# Mutating a nanobody against a DUF1893 domain-containing protein

The target is a DUF1893 domain-containing protein from Bacteroidales.

Target sequence: MEHLIKQLREGGYSCVIRQGGVIRTFTERGVNDLYRLLSEEPEFLRNAEVADKVIGKAAAAIMAIGGVKKVHTGVISESAYDLLVRSGIEISFDKKVAYIINRTQTDRCPLEKLCADASTPQECIPLIDAFIKKQKKLLHV

Starting nanobody, numbered sequentially rather than by an antibody scheme: QVQLVESGGGLVQAGGSLRLSCAASGFTEFPIEMAWYRQAPGKEREWVAAINFVSNETKYADSVKGRFTISRDNAKNTVYLQMNSLKPEDTAVYYCYVRTQGKYWGQGTQVTVSA

This is the structural model for those sequences.
């Protein structure tokens, strides 16, 4: 884990994942890389170790469904922390916050709001899928 | 206890149709993907179609595109394979496959397409 955290902090990545002997780095914000891994390469998440800058409930739900073993994050929301603990995932963090804030600092992150009432990781998946598809539609131009 | 039960196989003439069902039960984990594979006598098991439960995307082997349709019933954890315009080459044992954090196979159902 310490090696992944060092890569995350020094390499300017948003996420660093180790699965088996393989380490991959990611630069996208939000859950886009985790969503793609879960849908297209779920074996890479199974028993993986994840170092991430910011984890909200949506990201935690994806990690839980993917079978992630261990997580470190700079910032975690209370609901994400609770979800990871209930899922039996080893978790460490630098800072825990009530919720993840949007980029303009005016409200909760959109995914944090969308997933707020979900009781299980599974309930988050259709919400995350809908959000990502809407964002892709808005960026098609 | 995880169980996968295939049904809907049988004998049909070329050009005919069959609908396979795969009922999944005993899962506590989210099904990430459900798929159909087939194995003809003397051949290796080959992938036929898949539906991704995360993205809701469907994919098909080239040999069945336009003839087969995979679909799901979320309320019952059931996946279907609608097989139209069947050919003798489609004759095989069809297996249901479910991927969660683990990988699970059904027992198979025989599809026989006569000339």
């Amino acid at each position: 884990m310490e090696h992944l955290i060092k890569q995350l902090r020094e390499g300017g990545y948003s996420c660093v994942i180790r699965q088996g002997g393989v380490i991959r780095t990611f630069t996208e914000r939000g859950v886009n890389d985790l969503y793609r891994l879960l849908s297209e390469e779920p074996e890479f998440l199974r028993n993986a170790e994840v170092a991430d800058k910011v984890i909200g409930k949506a990201a935690a739900a994806i990690m839980a469904i993917g079978g992630v073993k261990k997580v470190h994050t700079g910032v975690i929301s209370e609901s994400a922390y609770d979800l990871l603990v209930r899922s039996g995932i080893e978790i460490s963090f630098d800072k825990k916050v009530a919720y993840i804030i949007n980029r303009t600092q005016t409200d909760r992150c959109p995914l944090e709001k969308l997933c707020a009432d979900a009781s299980t990781p599974q309930e988050c998946i259709p919400l995350i899928d809908a959000f990502i598809k809407k964002q892709k539609k808005l960026l098609h131009v | 206890q995880v169980q996968l039960v295939e049904s809907g196989g049988g004998l049909v003439q070329a050009g005919g149709s069959l609908r396979l069902s795969c009922a999944a039960s005993g899962f506590t984990e989210f099904p990430i993907e459900m798929a159909w594979y087939r194995q003809a006598p003397g051949k290796e098991r080959e992938w036929v179609a898949a539906i991704n439960f995360v993205s809701n995307e469907t994919k098909y082997a080239d040999s069945v595109k336009g003839r087969f349709t995979i679909s799901r019933d979320n309320a019952k954890n059931t996946v279907y394979l609608q097989m139209n315009s069947l050919k003798p080459e489609d004759t095989a044992v069809y297996y249901c496959y479910v991927r969660t954090q683990g990988k699970y196979w059904g027992q198979g159902t025989q599809v026989t397409v006569s000339a």

All structures and binding outcomes here are computed predictions, untested by experiment.

## Ile32→Thr and Ser55→Asp

The starting nanobody is the first template, the design to beat. Its Ile32 in CDR1 rests against target Leu38 and Pro42, and its Ser55 in CDR2 makes a backbone hydrogen bond to target Lys133. How do Ile32→Thr and Ser55→Asp change affinity?

They probably lower it sharply, and no reliable binding pose emerges. Lost hydrophobic surface or the new negative charge could be responsible.

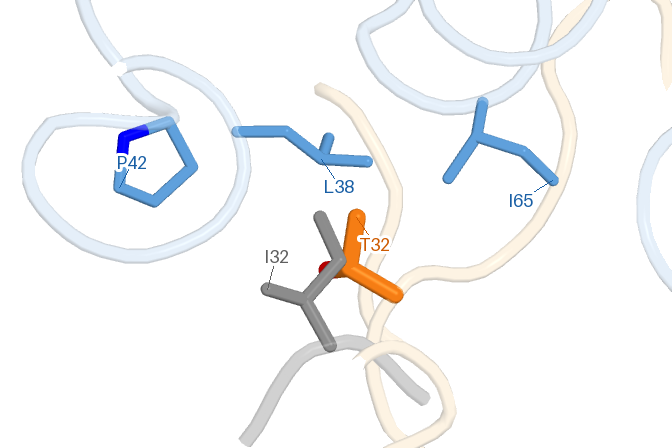
Ile32→Thr, with the old side chain gray, the new one orange, and target Leu38, Pro42 and Ile65 blue. In every panel, a dashed line is a polar contact in that particular model; the text counts only contacts that most of the models share.

## Asn52→Gln and Gln101→Leu

Asn52 in CDR2 hydrogen-bonds to the backbone of target Ser39. Gln101 in CDR3 hydrogen-bonds to target Arg46 and the Ile65 backbone. With Asn52→Gln and Gln101→Leu, would the complex be more or less stable?

It is predicted to be much less stable, with no dependable pose. Glutamine may overshoot Ser39, and leucine's side chain cannot form hydrogen bonds.

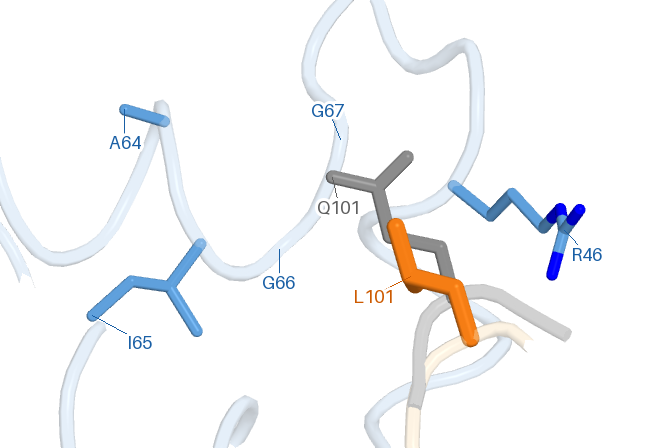
Gln101→Leu beside target Arg46 and Ala64 through Gly67.

## Arg99→Ile, Gln101→Trp and Gly102→Phe

In CDR3, Arg99 touches target Pro42 and forms a salt bridge with Glu43. Binder Gln101 bonds to target Arg46 and Ile65, while binder Gly102 grazes Arg46. Is the variant with three hydrophobic replacements predicted to bind better?

No, it is predicted to be far worse and cannot be placed reliably. Two aromatic rings may crowd the loop, and polar contacts are also at risk.

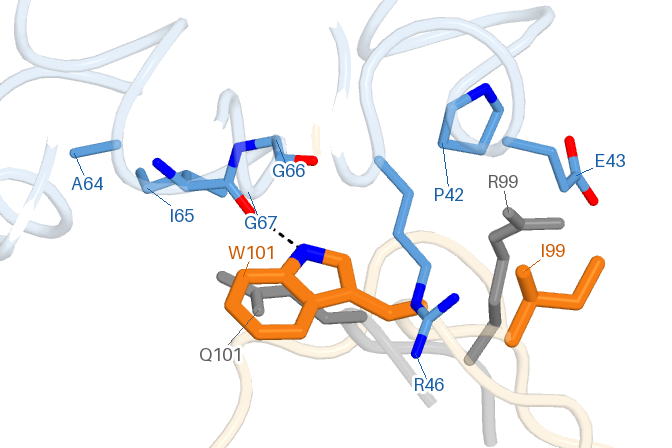
Gln101→Trp and Arg99→Ile near target Pro42, Glu43, Arg46 and Ile65.

## Ile32→Val and Ser55→Asp

Ile32→Val shortens the side chain that meets target Leu38 and Pro42, and Ser55→Asp adds charge to the residue bonded to target Lys133. Does binding become stronger than the template's?

No, predicted binding weakens greatly, leaving the pose uncertain. Both variants with Asp55 fare badly, which casts suspicion on the acid without isolating it.

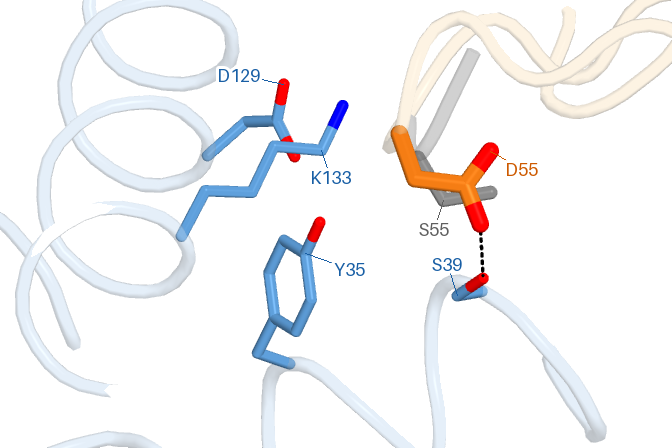
Ser55→Asp among target Tyr35, Ser39, Asp129 and Lys133.

## Asn56→Ser and Arg99→Met

Asn56 in CDR2 only skims target Asp129 and Lys133, whereas binder Arg99 contacts target Pro42 and pairs with Glu43. How do Asn56→Ser and Arg99→Met change affinity?

They probably raise it, and this variant becomes the template. Ser56 stays peripheral, and Met99 keeps the Pro42 contact without the salt bridge. A flexible, nonpolar chain may suit the proline ring, though either mutation could supply the gain.

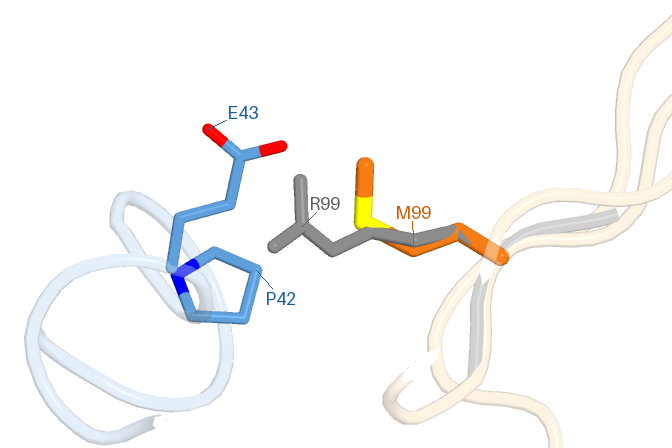
Arg99→Met beside target Pro42 and Glu43.

## Ile32→Val, Met99→Arg and Gln101→Arg

The template's Ile32 touches target Leu38, Pro42 and Ile65, and its Met99 also meets Pro42. Its Gln101 contacts target Arg46 and Gly67 and bonds to the Ala64 and Ile65 backbones. Would valine at 32 and arginines at 99 and 101 make the complex more or less stable?

A far less stable complex is expected, and no convincing pose appears. Restoring Arg99 may undo the earlier gain, but the three effects cannot be separated.

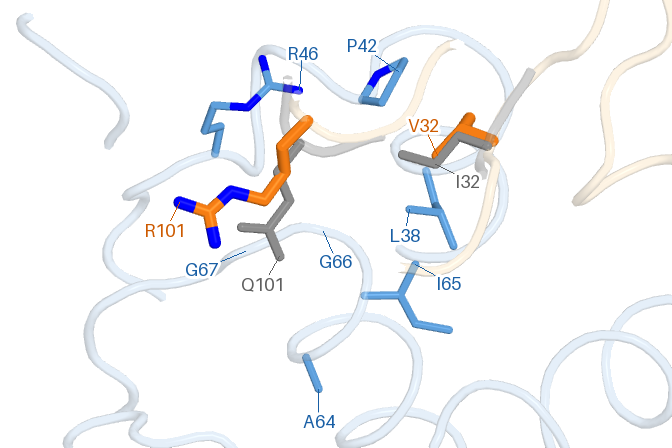
Gln101→Arg and Ile32→Val near target Leu38, Pro42, Arg46 and Ile65.

## Gln101→Arg and Gly102→Arg

Binder Gln101 hydrogen-bonds to target Arg46, Ala64 and Ile65, while its neighbor Gly102 hardly reaches Arg46. Is the variant with arginine at both positions predicted to be the better binder?

No, it is predicted to be comparable, so the template stays. Arg101 keeps the backbone bond to Arg46 but loses the other two. Compensation may come from new contacts of binder Asn52, Val54 and Met99 with target Leu38, Ile125 and Glu43, respectively.

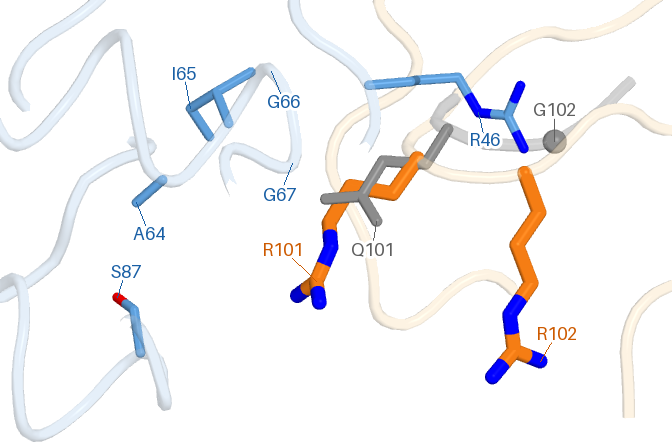
Gln101→Arg and Gly102→Arg near target Arg46, Gly67 and Ser87.

## Thr28→Lys, Ile32→Leu and Gly102→Arg

Binder Thr28 in CDR1 and Gly102 lightly brush target Gln122 and Arg46, respectively, while binder Ile32 nestles against target Leu38, Pro42 and Ile65. Do two peripheral positive charges and a leucine at 32 strengthen binding?

No, computed binding is much weaker, with no settled pose. Since Arg102 has appeared in a comparable variant, leucine's different branching or Lys28 seems the likelier cause.

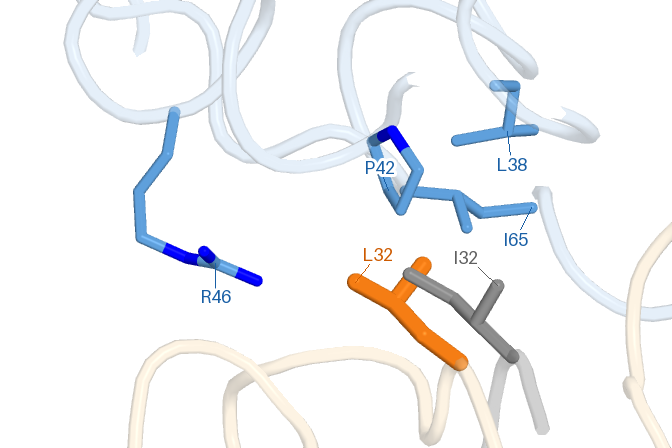
Ile32→Leu among target Leu38, Pro42, Arg46 and Ile65.

## Ile32→Arg and Val54→Ile

Binder Ile32 lies on target Leu38, Pro42 and Ile65, and Val54 in CDR2 lies on target Tyr35, Leu38 and Ser39. What do Ile32→Arg and Val54→Ile do to affinity?

They probably reduce it severely, and the binding mode is unresolved. A long, charged side chain on a nonpolar patch is a plausible cause.

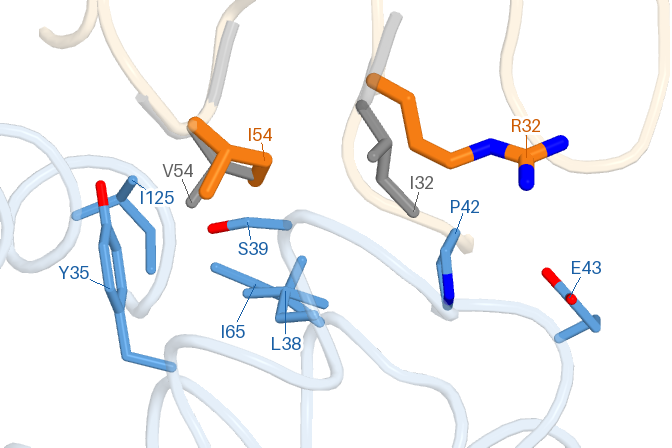
Val54→Ile and Ile32→Arg near target Tyr35, Leu38, Pro42 and Ile65.

## Gln101→Leu and Lys103→Gly

In CDR3, Gln101 bonds to the target backbone at Ala64 and Ile65, and Lys103 forms a salt bridge with target Glu43. Would Gln101→Leu and Lys103→Gly leave the complex more or less stable?

The prediction is less stable, without a trustworthy pose. Neither replacement can make those side-chain interactions, which may explain the decline.

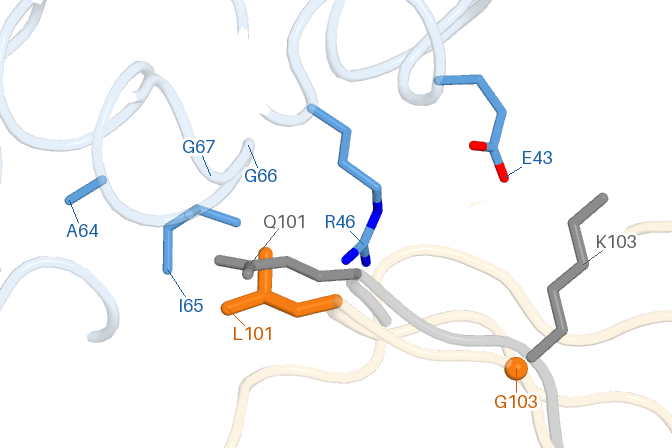
Gln101→Leu and Lys103→Gly near target Glu43, Arg46, Ala64 and Ile65.

## Val54→Ile and Met99→Ile

Binder Val54 meets target Tyr35, Leu38 and Ser39, and binder Met99 meets target Pro42. Is isoleucine at both positions predicted to make a better binder?

No, it is predicted to make a worse one. Ile54 additionally reaches target Ile125, but binder Phe30 loses its contact there, and Ile99 has no lasting target contact. Ile54 may displace Phe30, while branched Ile99 may lack methionine's reach.

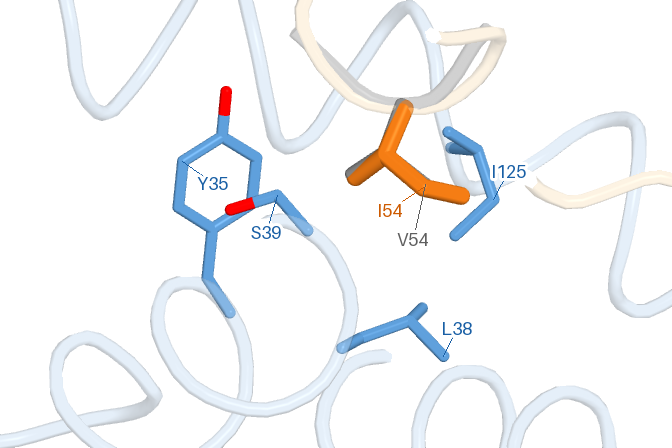
Val54→Ile among target Tyr35, Leu38, Ser39 and Ile125.

## Ser55→Gly, Gln101→Asp and Gly102→Val

The binder's Ser55 bonds to target Lys133, its Gln101 bonds to target Arg46, Ala64 and Ile65, and its Gly102 grazes Arg46. Do glycine, aspartate and valine in their places bring stronger binding?

No, binding is expected to weaken drastically, and no clear pose forms. Aspartate might seem suited to Arg46, but it is shorter than glutamine and cannot donate hydrogen bonds to backbone carbonyls. Altered loop flexibility could also contribute.

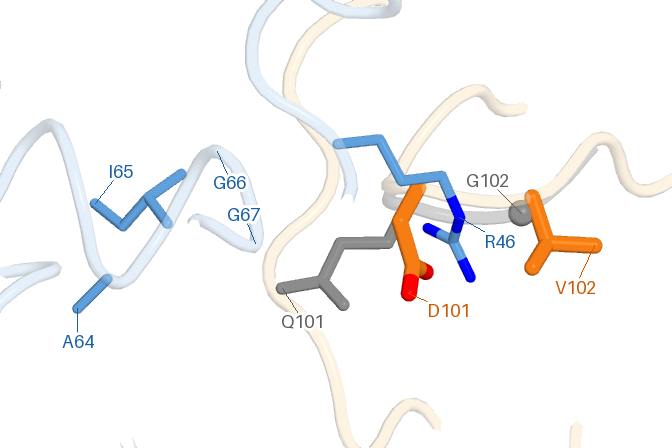
Gln101→Asp and Gly102→Val, laid onto the template's pose, near target Arg46 and Ala64 through Gly67.

## Ile32→Val, Ser55→Arg and Gly102→Arg

Binder Ile32 touches target Leu38, Pro42 and Ile65. Binder Ser55 offers a backbone bond to target Lys133, and binder Gly102 skims target Arg46. How do valine at 32 and arginines at 55 and 102 change affinity?

They probably raise it, and all three enter the template. Arg55 keeps the Lys133 bond, lies along target Tyr35, hydrogen-bonds to Ser39 and forms a salt bridge with Glu40. Val32 trades Ile65 for Ser39, and Arg102 leans on Arg46.

Arg55's contacts plausibly drive the gain, though it is not tested alone. There are apparent costs: Arg55 and Arg102 approach the like charges of target Lys136 and Arg46, and binder Gln101 loses its bonds to target Arg46 and Ala64 and its Gly67 contact.

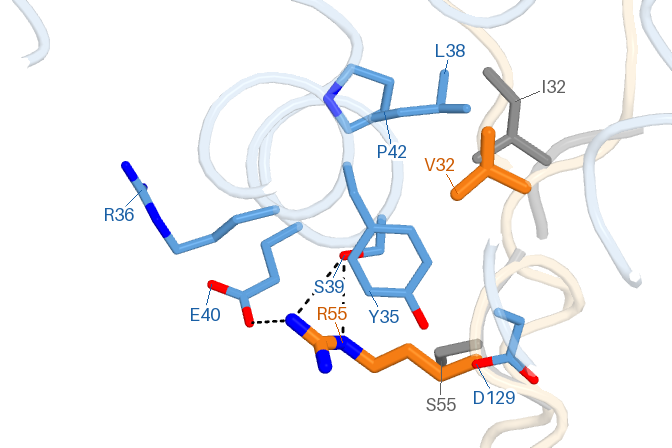
Ser55→Arg and Ile32→Val near target Tyr35, Leu38, Ser39, Glu40 and Pro42.

## Phe30→Tyr and Val32→Pro

In CDR1, Phe30 sits against target Ile65, Gln122 and Ile125, and Val32 against target Leu38, Ser39 and Pro42. With Phe30→Tyr and Val32→Pro, would the complex be more or less stable?

It would probably be much less stable, and its geometry is uncertain. Tyrosine may bury a hydroxyl among nonpolar groups, and proline may distort the loop.

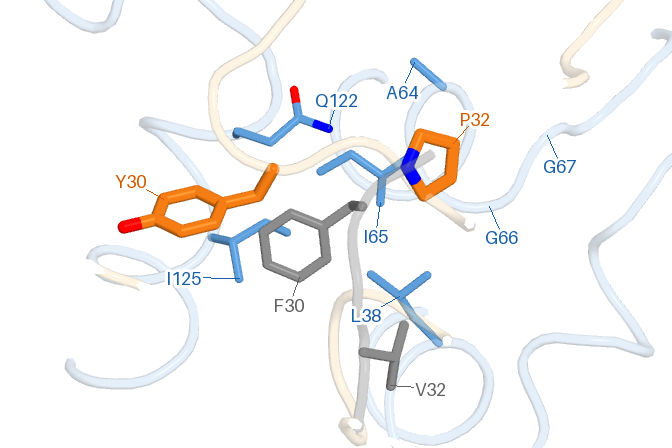
Phe30→Tyr and Val32→Pro near target Leu38, Ile65, Gln122 and Ile125.

## Arg55→Phe and Ser56→Leu

Binder Arg55 engages target Tyr35, Ser39, Glu40 and Lys133, while binder Ser56 just brushes target Asp129 and Lys133. Is this more hydrophobic CDR2 predicted to bind better?

No, it is predicted to bind far worse, with no credible pose. Phenylalanine cannot replace arginine's salt bridge or side-chain hydrogen bond, and leucine may sit poorly beside charged residues.

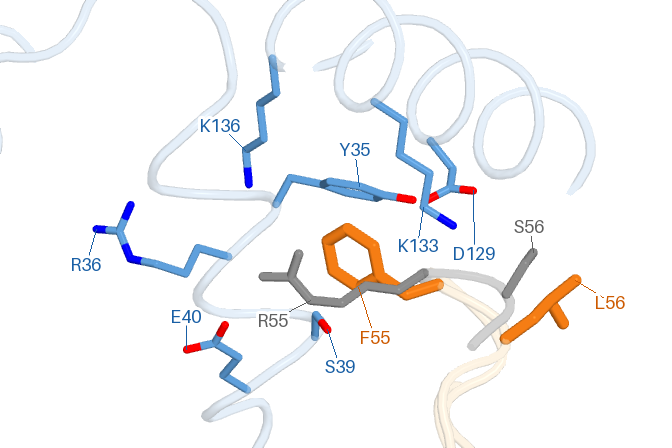
Arg55→Phe and Ser56→Leu near target Tyr35, Ser39, Glu40, Asp129 and Lys133.

## Val54→Gln and Thr100→Ser

Binder Val54 rests on target Tyr35, Leu38 and Ser39, and Thr100 in CDR3 scarcely meets target Pro42. Do Val54→Gln and Thr100→Ser give stronger binding than the template's?

No, modeled binding weakens greatly, and the nanobody finds no firm placement. Putting a longer, polar side chain in valine's largely hydrophobic site seems the likelier cause.

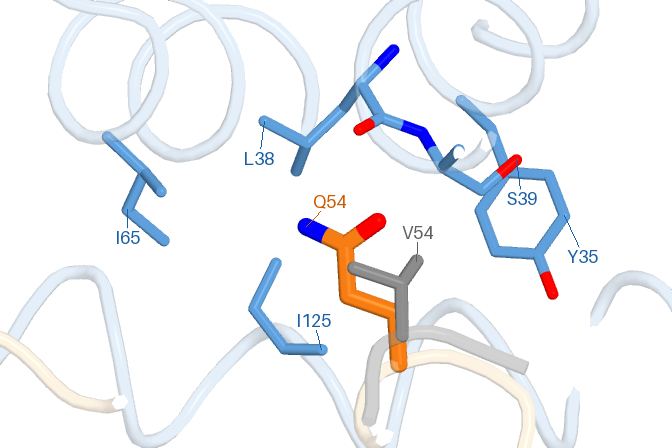
Val54→Gln, laid onto the template's pose, near target Tyr35, Leu38, Ser39 and Ile125.

## Thr100→Ser and Gln101→Arg

Binder Thr100 grazes target Pro42, and binder Gln101 now rests against target Arg46 and Gly66 without hydrogen bonds. How do Thr100→Ser and Gln101→Arg change affinity?

They probably raise it, and both are kept. Ser100 only skims target Pro42 and Glu43. Arg101 contacts target Arg46, Gly66 and Gly67 and restores hydrogen bonds to the Ala64 and Ile65 backbones. Those bonds may explain the gain, but earlier Arg101 variants show no improvement, so any benefit seems to depend on the surrounding residues.

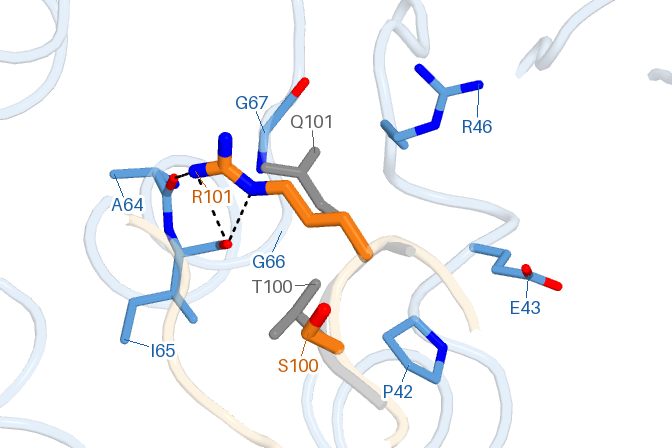
Gln101→Arg and Thr100→Ser near target Pro42, Glu43, Arg46 and Ala64 through Gly67.

## The resulting design and what the target favors

This last variant is the best overall, carrying Ile32→Val, Ser55→Arg, Asn56→Ser, Arg99→Met, Thr100→Ser, Gln101→Arg and Gly102→Arg. It is predicted to bind far better than the starting nanobody, with moderate confidence in the modeled interface.

Final sequence: QVQLVESGGGLVQAGGSLRLSCAASGFTEFPVEMAWYRQAPGKEREWVAAINFVRSETKYADSVKGRFTISRDNAKNTVYLQMNSLKPEDTAVYYCYVMSRRKYWGQGTQVTVSA

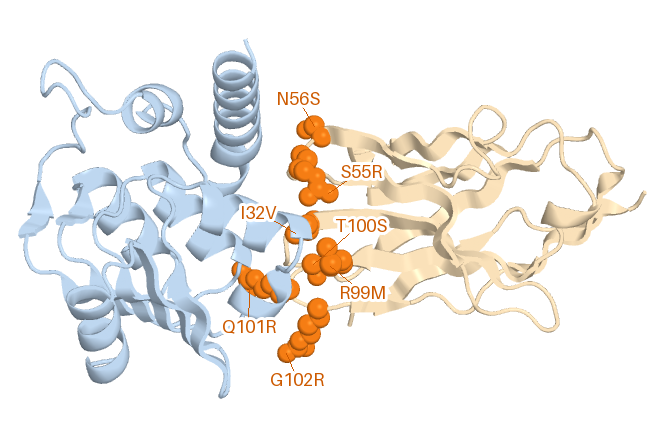
The final complex, with the target pale blue, the binder pale orange, and side chains that differ from the start as orange spheres.

The predictions favor a closely fitted hydrophobic center: binder Phe30 on target Ile65 and Ile125, compact valines at 32 and 54 around target Leu38, and flexible Met99 on target Pro42.

Around it, they favor hydrogen-bond donors and well-placed positive charges. Binder Asn52 bonds to the backbone of target Ser39, and binder Arg101 to that of target Ala64 and Ile65. Binder Arg55 and Lys103 pair with target Glu40 and Glu43, respectively.

Because every variant combines mutations, the warnings for single positions are inferences. The predictions discourage polar residues, leucine or proline at 32, anything larger than valine at 54, aspartate, glycine or phenylalanine at 55, isoleucine at 99, and hydrophobic or acidic side chains at 101.